The starting design is a nanobody of 113 residues directed at the head-to-tail stopper from Brevibacterium, possibly a single domain of that protein. Structures and binding effects here are all computed predictions, and experiments might show otherwise.

Target sequence: MADELELFWVHKTTVRTYEGSGPFGETYAAPVDVPCFIDSTRKLVRDQTGREVVAEATIQGPVTHAAKFTPESLATINGAERTVLTVATHYSGSLGLPDHFEVTTT

Starting nanobody: QVQLQESGGGLVQAGGSLRLSCAASGNISSISIMGWYRQAPGKEREFVAAILGETLTPYADSVKGRFTISRDNAKNTVYLQMNSLKPEDTAVYYCASLGGGYWGQGTQVTVSS

Predicted structure:
Amino acid sequence: MADELELFWVHKTTVRTYEGSGPFGETYAAPVDVPCFIDSTRKLVRDQTGREVVAEATIQGPVTHAAKFTPESLATINGAERTVLTVATHYSGSLGLPDHFEVTTT
Amino acid sequence: QVQLQESGGGLVQAGGSLRLSCAASGNISSISIMGWYRQAPGKEREFVAAILGETLTPYADSVKGRFTISRDNAKNTVYLQMNSLKPEDTAVYYCASLGGGYWGQGTQVTVSS
């Protein structure tokens, strides 16, 4: 089945997946370009610690790239690195709808 | 939780037009991906159109140029304008919220020759 959502991915982000702390600070994977849709509407979200924070952007994209976007990963929007705050992957399973990811960033 | 309700289906002669509506009962974000699918008797459900935002509107090749999807975020409603209808468009049409994984109940469209 062709992915009906591919025509939506008209933007690009560069993601550096968070890998944890090392001897010299935080460690990130090599950058990967991901086709996506970026919306810069601010909204209130809860981060992984349960704190309310303001998300400055939302990124949606193909499910094949979803695992690259973990909390604290860095996504580049308009030349600035932004921190991934929340992650959702929309798997429809038996409903038969196309899958995609949705993340929010600083 | 979101409930989707389609309306506007019916019987129409070939060459005619119908406008389908899909009203959502819960909050639908303006960046939620909404879509229309259809299923004809004995066939698999197929993609018709989708919308992200107000202007990103992919269509299936079989309906491109004849069908138009739109949305009214203030009314929490998605529309499908179907023009130049053909007997091959006969199907149950379903509205879907792709981000939430919800389907509507469907509305029957029957195009007579």

Residues are numbered sequentially along each chain, not by an antibody scheme.

The nanobody's Ile33 (CDR1) and Ala50, Leu52, Leu56 and Pro58 (CDR2) surround the target's Phe8, which sits in a helix. Between them they also touch the target's Leu5, Leu7, Val10, Phe37 and His100. Ala96 and Leu98 of CDR3, with framework Tyr37 and Trp103, cover the target loop bearing Leu97, while framework Phe47 meets the target's Glu4. Along the target's strands, the binder's Ile31 rests against Asp39 and Thr58, and the backbones of binder residues 31 and 99 hydrogen-bond to Gln60 and His90, respectively.

Each mutant is built on, and compared with, the template, meaning the best design so far.

## Mutant I31T/S32D/L98F

In silico, the I31T/S32D/L98F mutant's affinity improves over the starting design. In CDR1, Thr31 keeps the isoleucine's contacts with the target's Thr58 and Gln60 and adds hydrogen bonds to Lys43 and Glu102, plausibly a better match for this charged patch. Residue 32 makes no lasting contact as serine or aspartate. In CDR3, Phe98 still covers the target's Leu5, Leu97 and Pro98, now reaching Glu4 and bonding to Ser92 through its backbone. The binder's Tyr37 also engages Glu4. No single change can be credited, and all three enter the template.

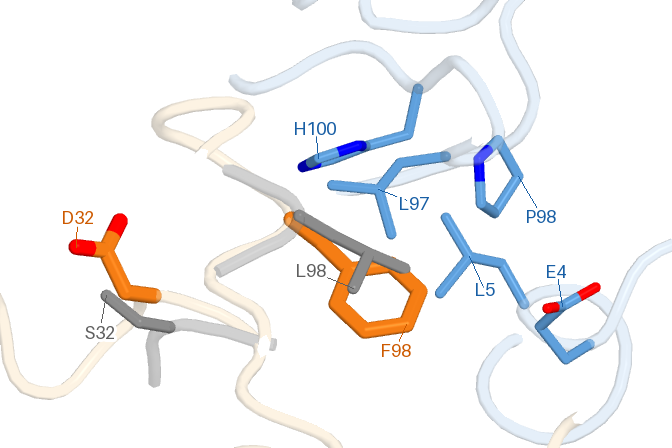
L98F and S32D with the target's Glu4, Leu5, Leu97, Pro98 and His100, showing old side chains in gray, new ones in orange and target residues in blue. Each close-up shows one of several predicted models, with close polar atoms joined by dashes; only those that persist from model to model count as bonds in the text.

## Mutant T31I/I33P/L56R

Swapped into the template, T31I/I33P/L56R is predicted to impair binding severely. The mutant has no reliable placement on the target, so only the old contacts offer clues. Isoleucine removes the hydroxyl that bonded to the target's Lys43 and Glu102, proline constrains CDR1 where Ile33 met Phe8, and arginine brings a charge where Leu56 lay against Phe8 and Phe37. Any of these could be responsible.

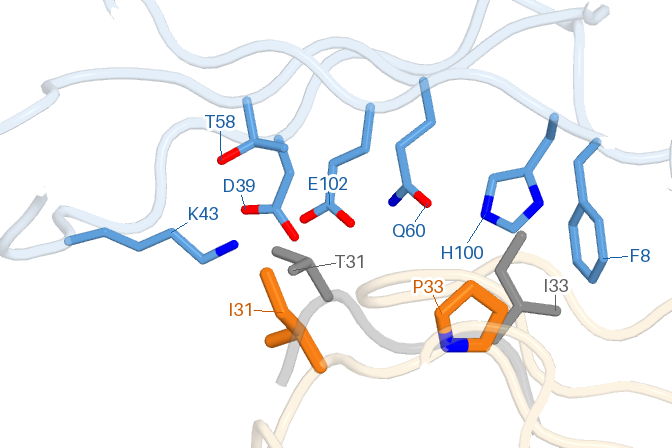
T31I and I33P laid onto the template's pose, near the target's Phe8, Lys43, Gln60 and Glu102.

## Mutant G99N

The modelled complex with the binder bearing G99N is likely tighter than with the template. Glycine at this CDR3 position offered only a backbone bond to the target's His90. Asparagine keeps it, lies against the histidine and hydrogen-bonds to Gln60 and Glu102. An amide can both donate and accept hydrogen bonds, which seems to suit these polar strands. The binder's Ser30 gains bonds to the target's Asp39 and Thr41, although Thr31 lets go of Glu102. G99N is carried forward.

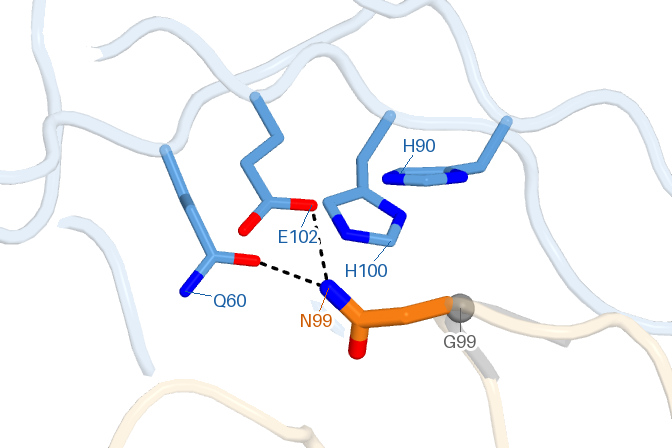
G99N among the target's Gln60, His90, His100 and Glu102.

## Mutant I33E/L52F/F98W

The I33E/L52F/F98W mutant is expected to bind far less avidly than the template. No trustworthy complex emerges. Glutamate would put a charge beside the target's Leu5 and Phe8, while the other changes enlarge side chains already in contact with Phe8 and Phe37 (binder position 52) or Leu5, Leu97 and Pro98 (binder position 98). Charge burial and crowding are both possible, and cannot be separated.

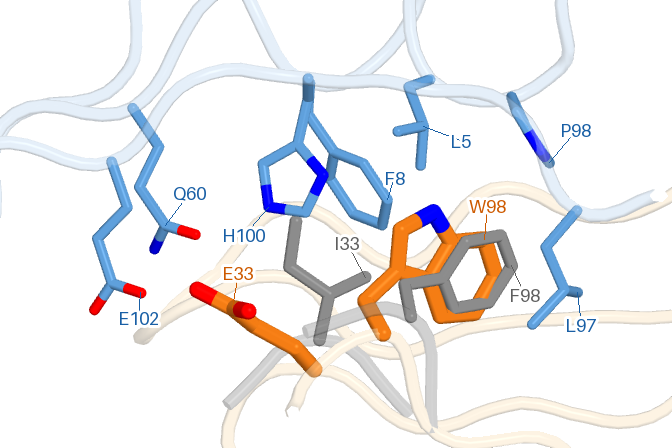
F98W and I33E laid onto the template's pose, near the target's Leu5, Phe8, Leu97 and Pro98.

## Mutant L52I

In terms of predicted binding, L52I is neither a gain nor a loss. Isoleucine contacts the target's Phe8 and Phe37 as leucine does, suggesting that these rings accept either aliphatic shape. The bond from the binder's Ser30 to the target's Asp39 disappears without evident cost. The template keeps Leu52.

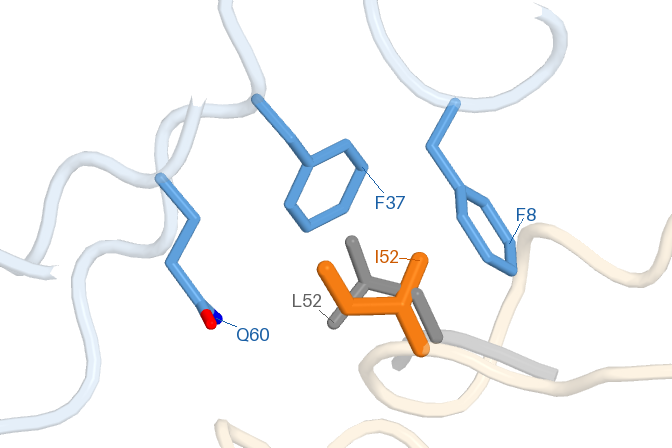
L52I beside the target's Phe8, Phe37 and Gln60.

## Mutant I51V/A96S/N99H

The computed affinity of I51V/A96S/N99H declines relative to the template. Binder residue 51 only grazes the target's Phe8 in either form, and Ser96 touches the target's Leu97 as alanine did. His99 keeps the bond to Gln60 and gains one to the target's His100, but loses those to Glu102 and His90. The binder's Ser30 also releases Asp39 and Thr41. The altered polar network may explain the decline, though N99H is not tested alone.

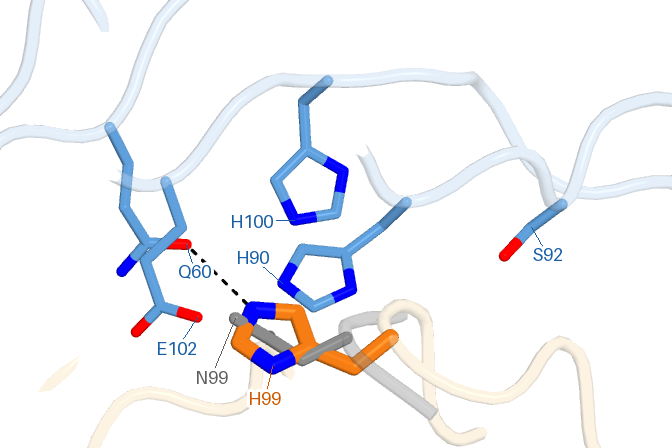
N99H with the target's Gln60, His90, His100 and Glu102.

## Mutant S97G

Introduced into the template, S97G boosts predicted binding. This CDR3 residue hardly meets the target's Leu97 either way, so the effect is probably indirect. The binder's Asn99 gains a hydrogen bond to the target's His100, and the backbone bond to His90 passes from Asn99 to the binder's Gly100. Glycine's conformational freedom may let the loop settle more favorably. S97G joins the template.

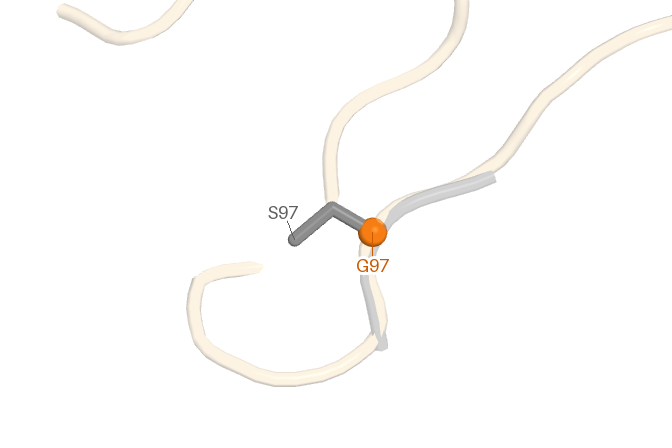
S97G, with no target residue close enough to be drawn.

## Mutant I33R/P58R/F98L

The complex with the I33R/P58R/F98L mutant is predicted to be much looser than with the template. Its position on the target is too uncertain to read contacts from. The binder's Ile33 and Pro58 both bordered the target's Phe8, so long, charged arginines may be hard to accommodate there. Leu98 also gives up the aromatic ring against the target's Leu5, Leu97 and Pro98. The share of each change is unknown.

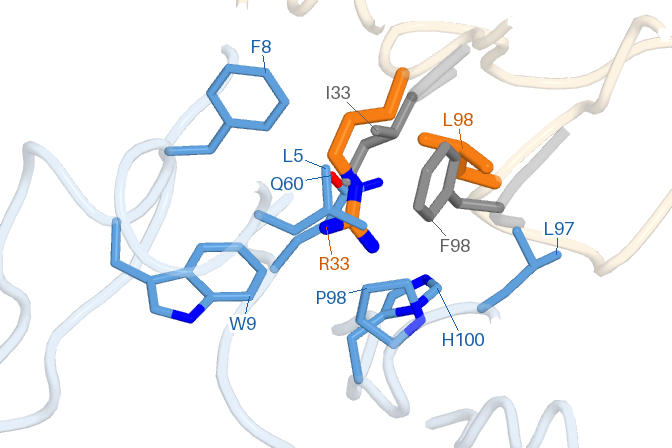
I33R and F98L near the target's Leu5, Phe8, Leu97 and Pro98.

## Mutant G100N

The G100N mutant is predicted to bind less avidly than the template. The new CDR3 asparagine keeps glycine's backbone bond to the target's His90 and adds one from its side chain, as does the neighboring Asn99. These contacts do not explain the decline. The loop may simply prefer glycine's flexibility here.

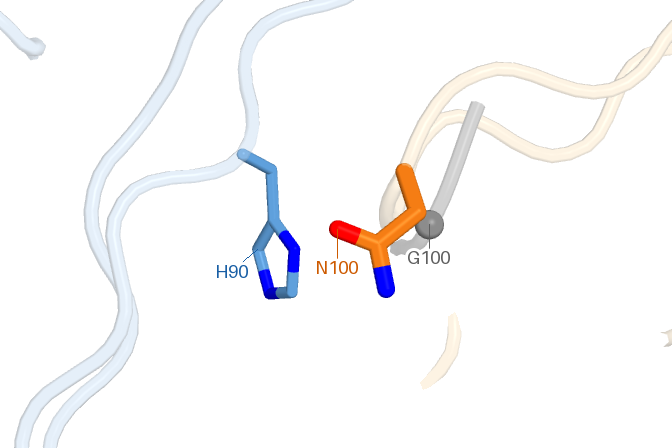
G100N next to the target's His90.

## Mutant G101A

For modelled binding, G101A is an improvement over the template. Gly101 only brushed the target's Leu95 and Leu97, and alanine has no persistent contact. The difference appears next door, where the binder's Tyr102 now lies against the target's Ser92 and Leu95 and hydrogen-bonds to the backbone of Tyr91. The binder's Gly100 loses its bond to His90. The added methyl may favor a CDR3 shape that presents the tyrosine, and G101A is kept.

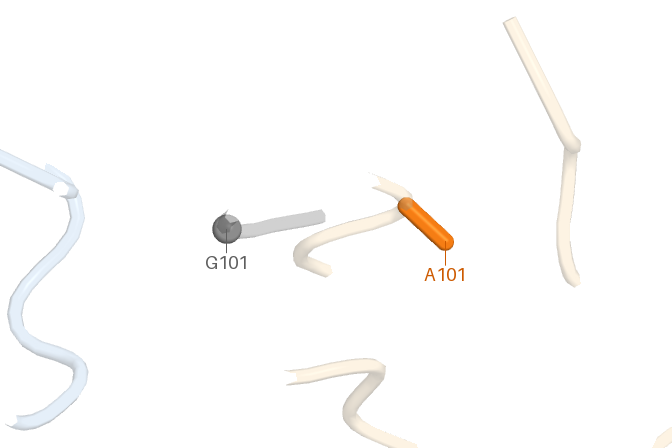
G101A, with the old binder laid onto the new pose and no target residue near enough to be drawn.

## Mutant L52N

In silico, the L52N mutant's affinity falls far below the template's. Asparagine still touches the target's Phe8 and Phe37, but a polar amide is probably a poor partner for these rings. The binder's Ser30 loses its bonds to Asp39 and Thr41, and Asn99 loses Gln60 while bonding to His90. The binder's Asp32 also comes close to the target's Glu102, where like charges would repel.

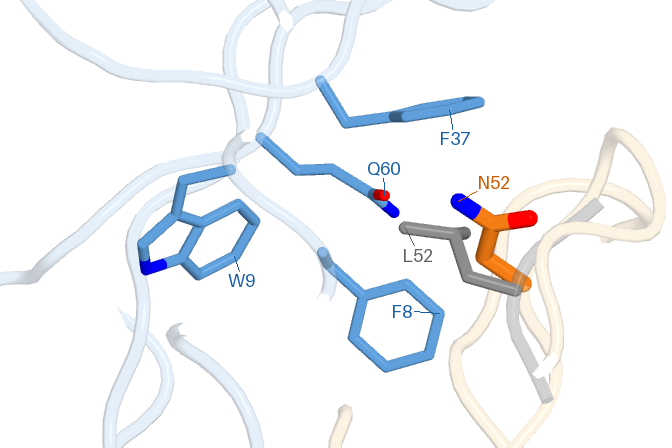
L52N by the target's Phe8, Trp9, Phe37 and Gln60.

## Mutant I33L

Swapped into the template, I33L is expected to weaken binding sharply. Leucine retains the target's Leu5, Phe8 and His100 but loses Gln60. Farther off, the binder's Tyr102 gives up the target's Tyr91, Ser92 and Leu95, despite some new CDR3 contacts with His90 and Ser92. Since the two residues are isomers, the site appears to need isoleucine's β-branched shape as well as its hydrophobicity.

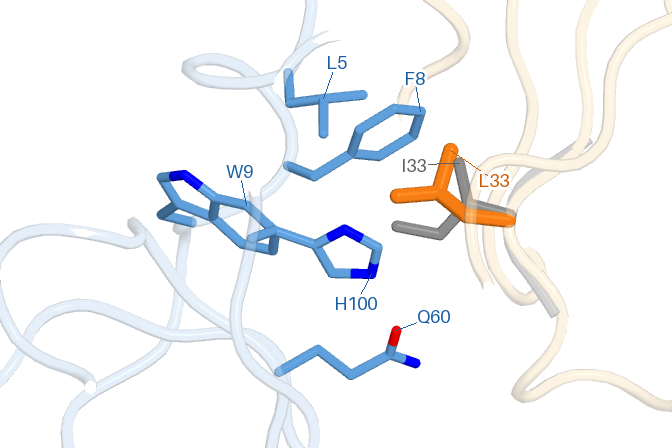
I33L among the target's Leu5, Phe8, Gln60 and His100.

## Mutant L52Y

The modelled complex with the binder bearing L52Y is likely far looser than with the template. Tyrosine keeps the target's Phe8 and Phe37, extends to Asp39 and hydrogen-bonds to Gln60. However, the binder's Ser30 and Thr31 both lose Asp39, Ser30 loses Thr41, and Asp32 approaches the target's like-charged Glu102. The larger ring seems to win its contacts by disturbing CDR1.

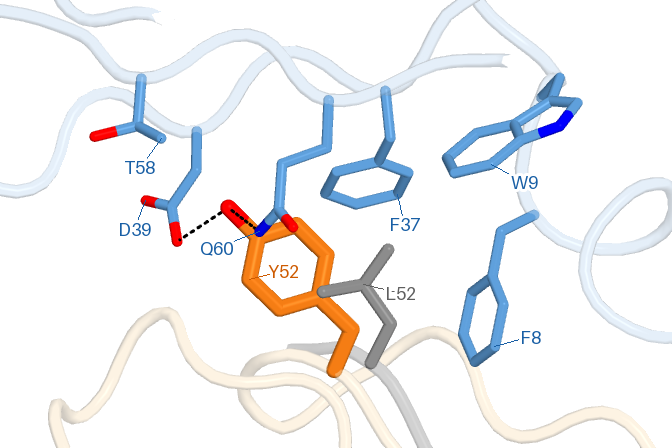
L52Y with the target's Phe8, Phe37, Asp39 and Gln60.

## Mutant N99Y

The N99Y mutant is predicted to bind much less avidly than the template. Tyrosine rests on the target's His90 and bonds to it through the backbone, but asparagine's bonds to Gln60, His100 and Glu102 all vanish. The binder's Tyr102 also leaves the target's Tyr91 and Ser92. A bulky ring apparently cannot stand in for the compact amide.

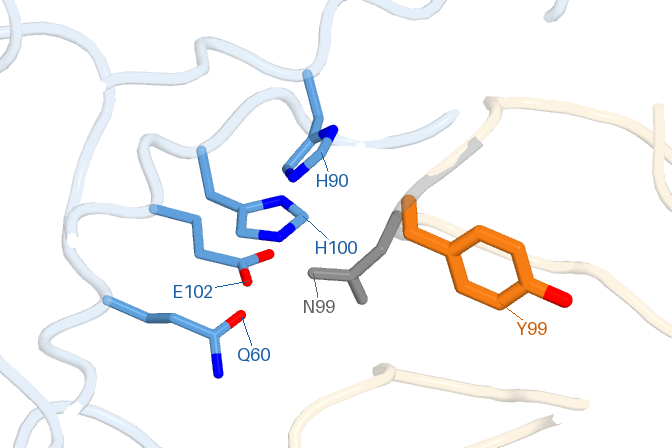
N99Y facing the target's Gln60, His90, His100 and Glu102.

## Mutant G97N

In predicted binding, G97N is a step backward from the template. Like glycine, asparagine scarcely reaches the target's Leu97. Elsewhere, the binder's Ser30 loses its bonds to the target's Asp39 and Thr41, and Tyr102 its bond to Tyr91. With both serine and asparagine faring worse than glycine, a side chain here probably hinders the preferred CDR3 conformation.

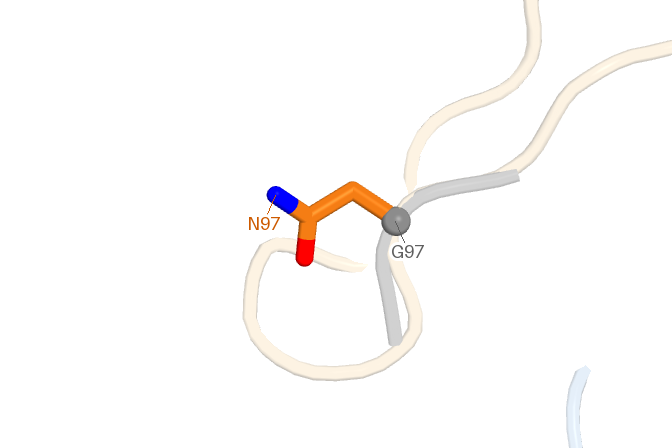
G97N, with no target residue within drawing range.

## Mutant P58K

The P58K mutant's computed affinity drops steeply relative to the template. Lysine keeps proline's contacts with the target's Leu7 and Phe8 and reaches Glu4, though without a salt bridge. The binder's Tyr37 no longer lies against Glu4, Ser30 loses Asp39 and Thr41, and Asp32 nears the target's Glu102. A compact, rigid, nonpolar residue seems to fit this helix better than a flexible cation.

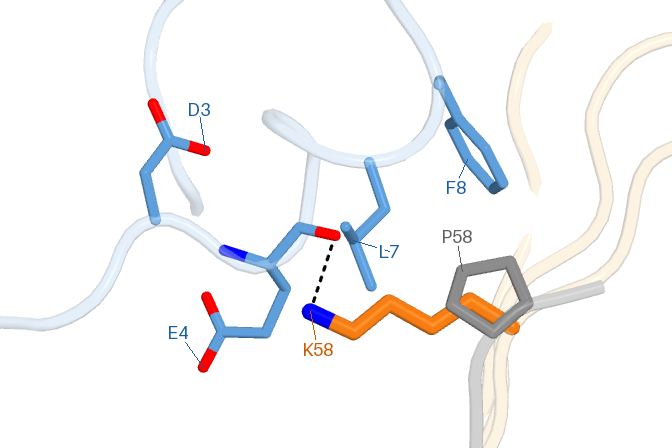
P58K beside the target's Asp3, Glu4, Leu7 and Phe8.

## Mutant T31A

Placed in the template, T31A impairs predicted binding. Alanine still touches the target's Asp39 and Thr58 and keeps the backbone bond to Gln60, but all contact with Lys43 goes, including the hydrogen bond. The binder's Tyr102 also loses its bond to the target's Tyr91. The result suggests that threonine's hydroxyl contributes at this charged patch.

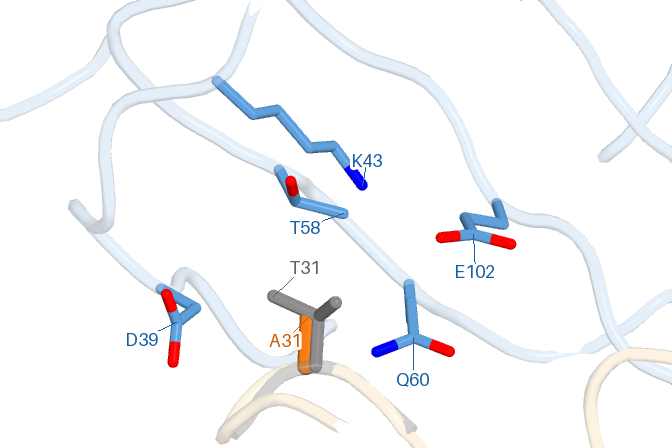
T31A near the target's Asp39, Lys43, Thr58 and Gln60.

## Mutant N99S

The complex with the N99S mutant is expected to be much looser than with the template. Serine remains against the target's His90 but makes none of the bonds to Gln60, His100 or Glu102, and other contacts are unchanged. Polarity alone seems insufficient without the reach and geometry of asparagine's amide.

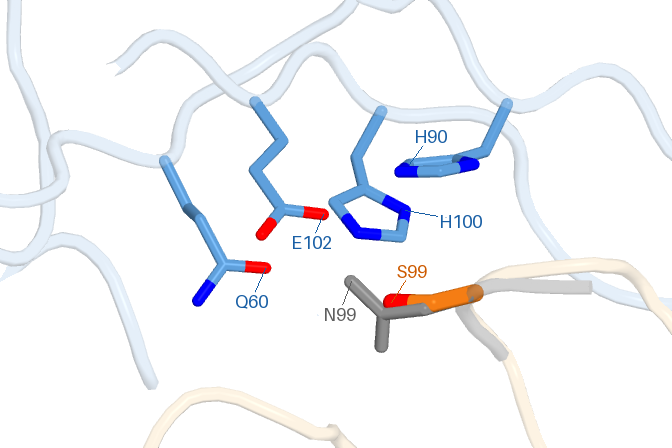
N99S with the target's Gln60, His90, His100 and Glu102.

## What the target wants

The best design carries I31T/S32D/S97G/L98F/G99N/G101A. It is predicted to bind far better than the starting nanobody, with a confidently modelled interface.

Final sequence: QVQLQESGGGLVQAGGSLRLSCAASGNISSTDIMGWYRQAPGKEREFVAAILGETLTPYADSVKGRFTISRDNAKNTVYLQMNSLKPEDTAVYYCAGFNGAYWGQGTQVTVSS

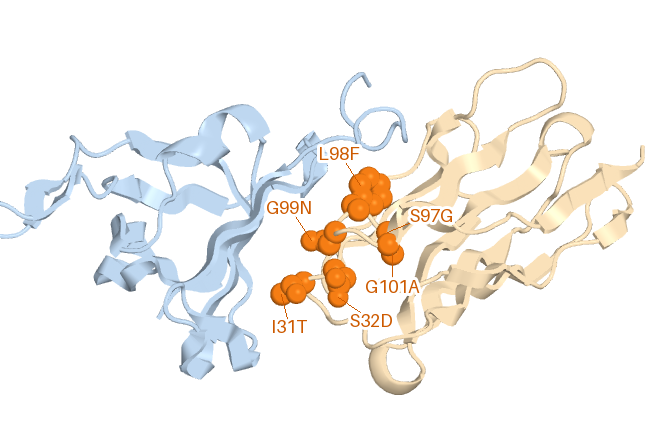
The final complex, with the target in pale blue, the binder in pale orange and the side chains that differ from the start as orange spheres.

Around the target's Phe8 and Phe37, the predictions favor closely fitted nonpolar binder residues: isoleucine specifically at 33, leucine or isoleucine at 52, and proline at 58, supported by Ala50 and Leu56. The target's Leu95, Leu97 and Pro98 loop is covered by the binder's Tyr37, Ala96, Phe98, Tyr102 and Trp103, although the value of Phe98 is never isolated.

On the target's polar strands, they favor short hydrogen-bonding side chains. The binder's Asn99 serves Gln60, His100 and Glu102, Thr31 serves Lys43, and Ser30 serves Asp39 and Thr41. Within CDR3, glycine at 97 and 100 and alanine at 101 are preferred, probably for the loop shape they allow.

The predictions argue against charged or polar residues beside the target's Phe8, extra bulk at binder position 52, and replacing Asn99. They also caution against judging a change by its own new contacts, since a local gain can come with losses across the interface.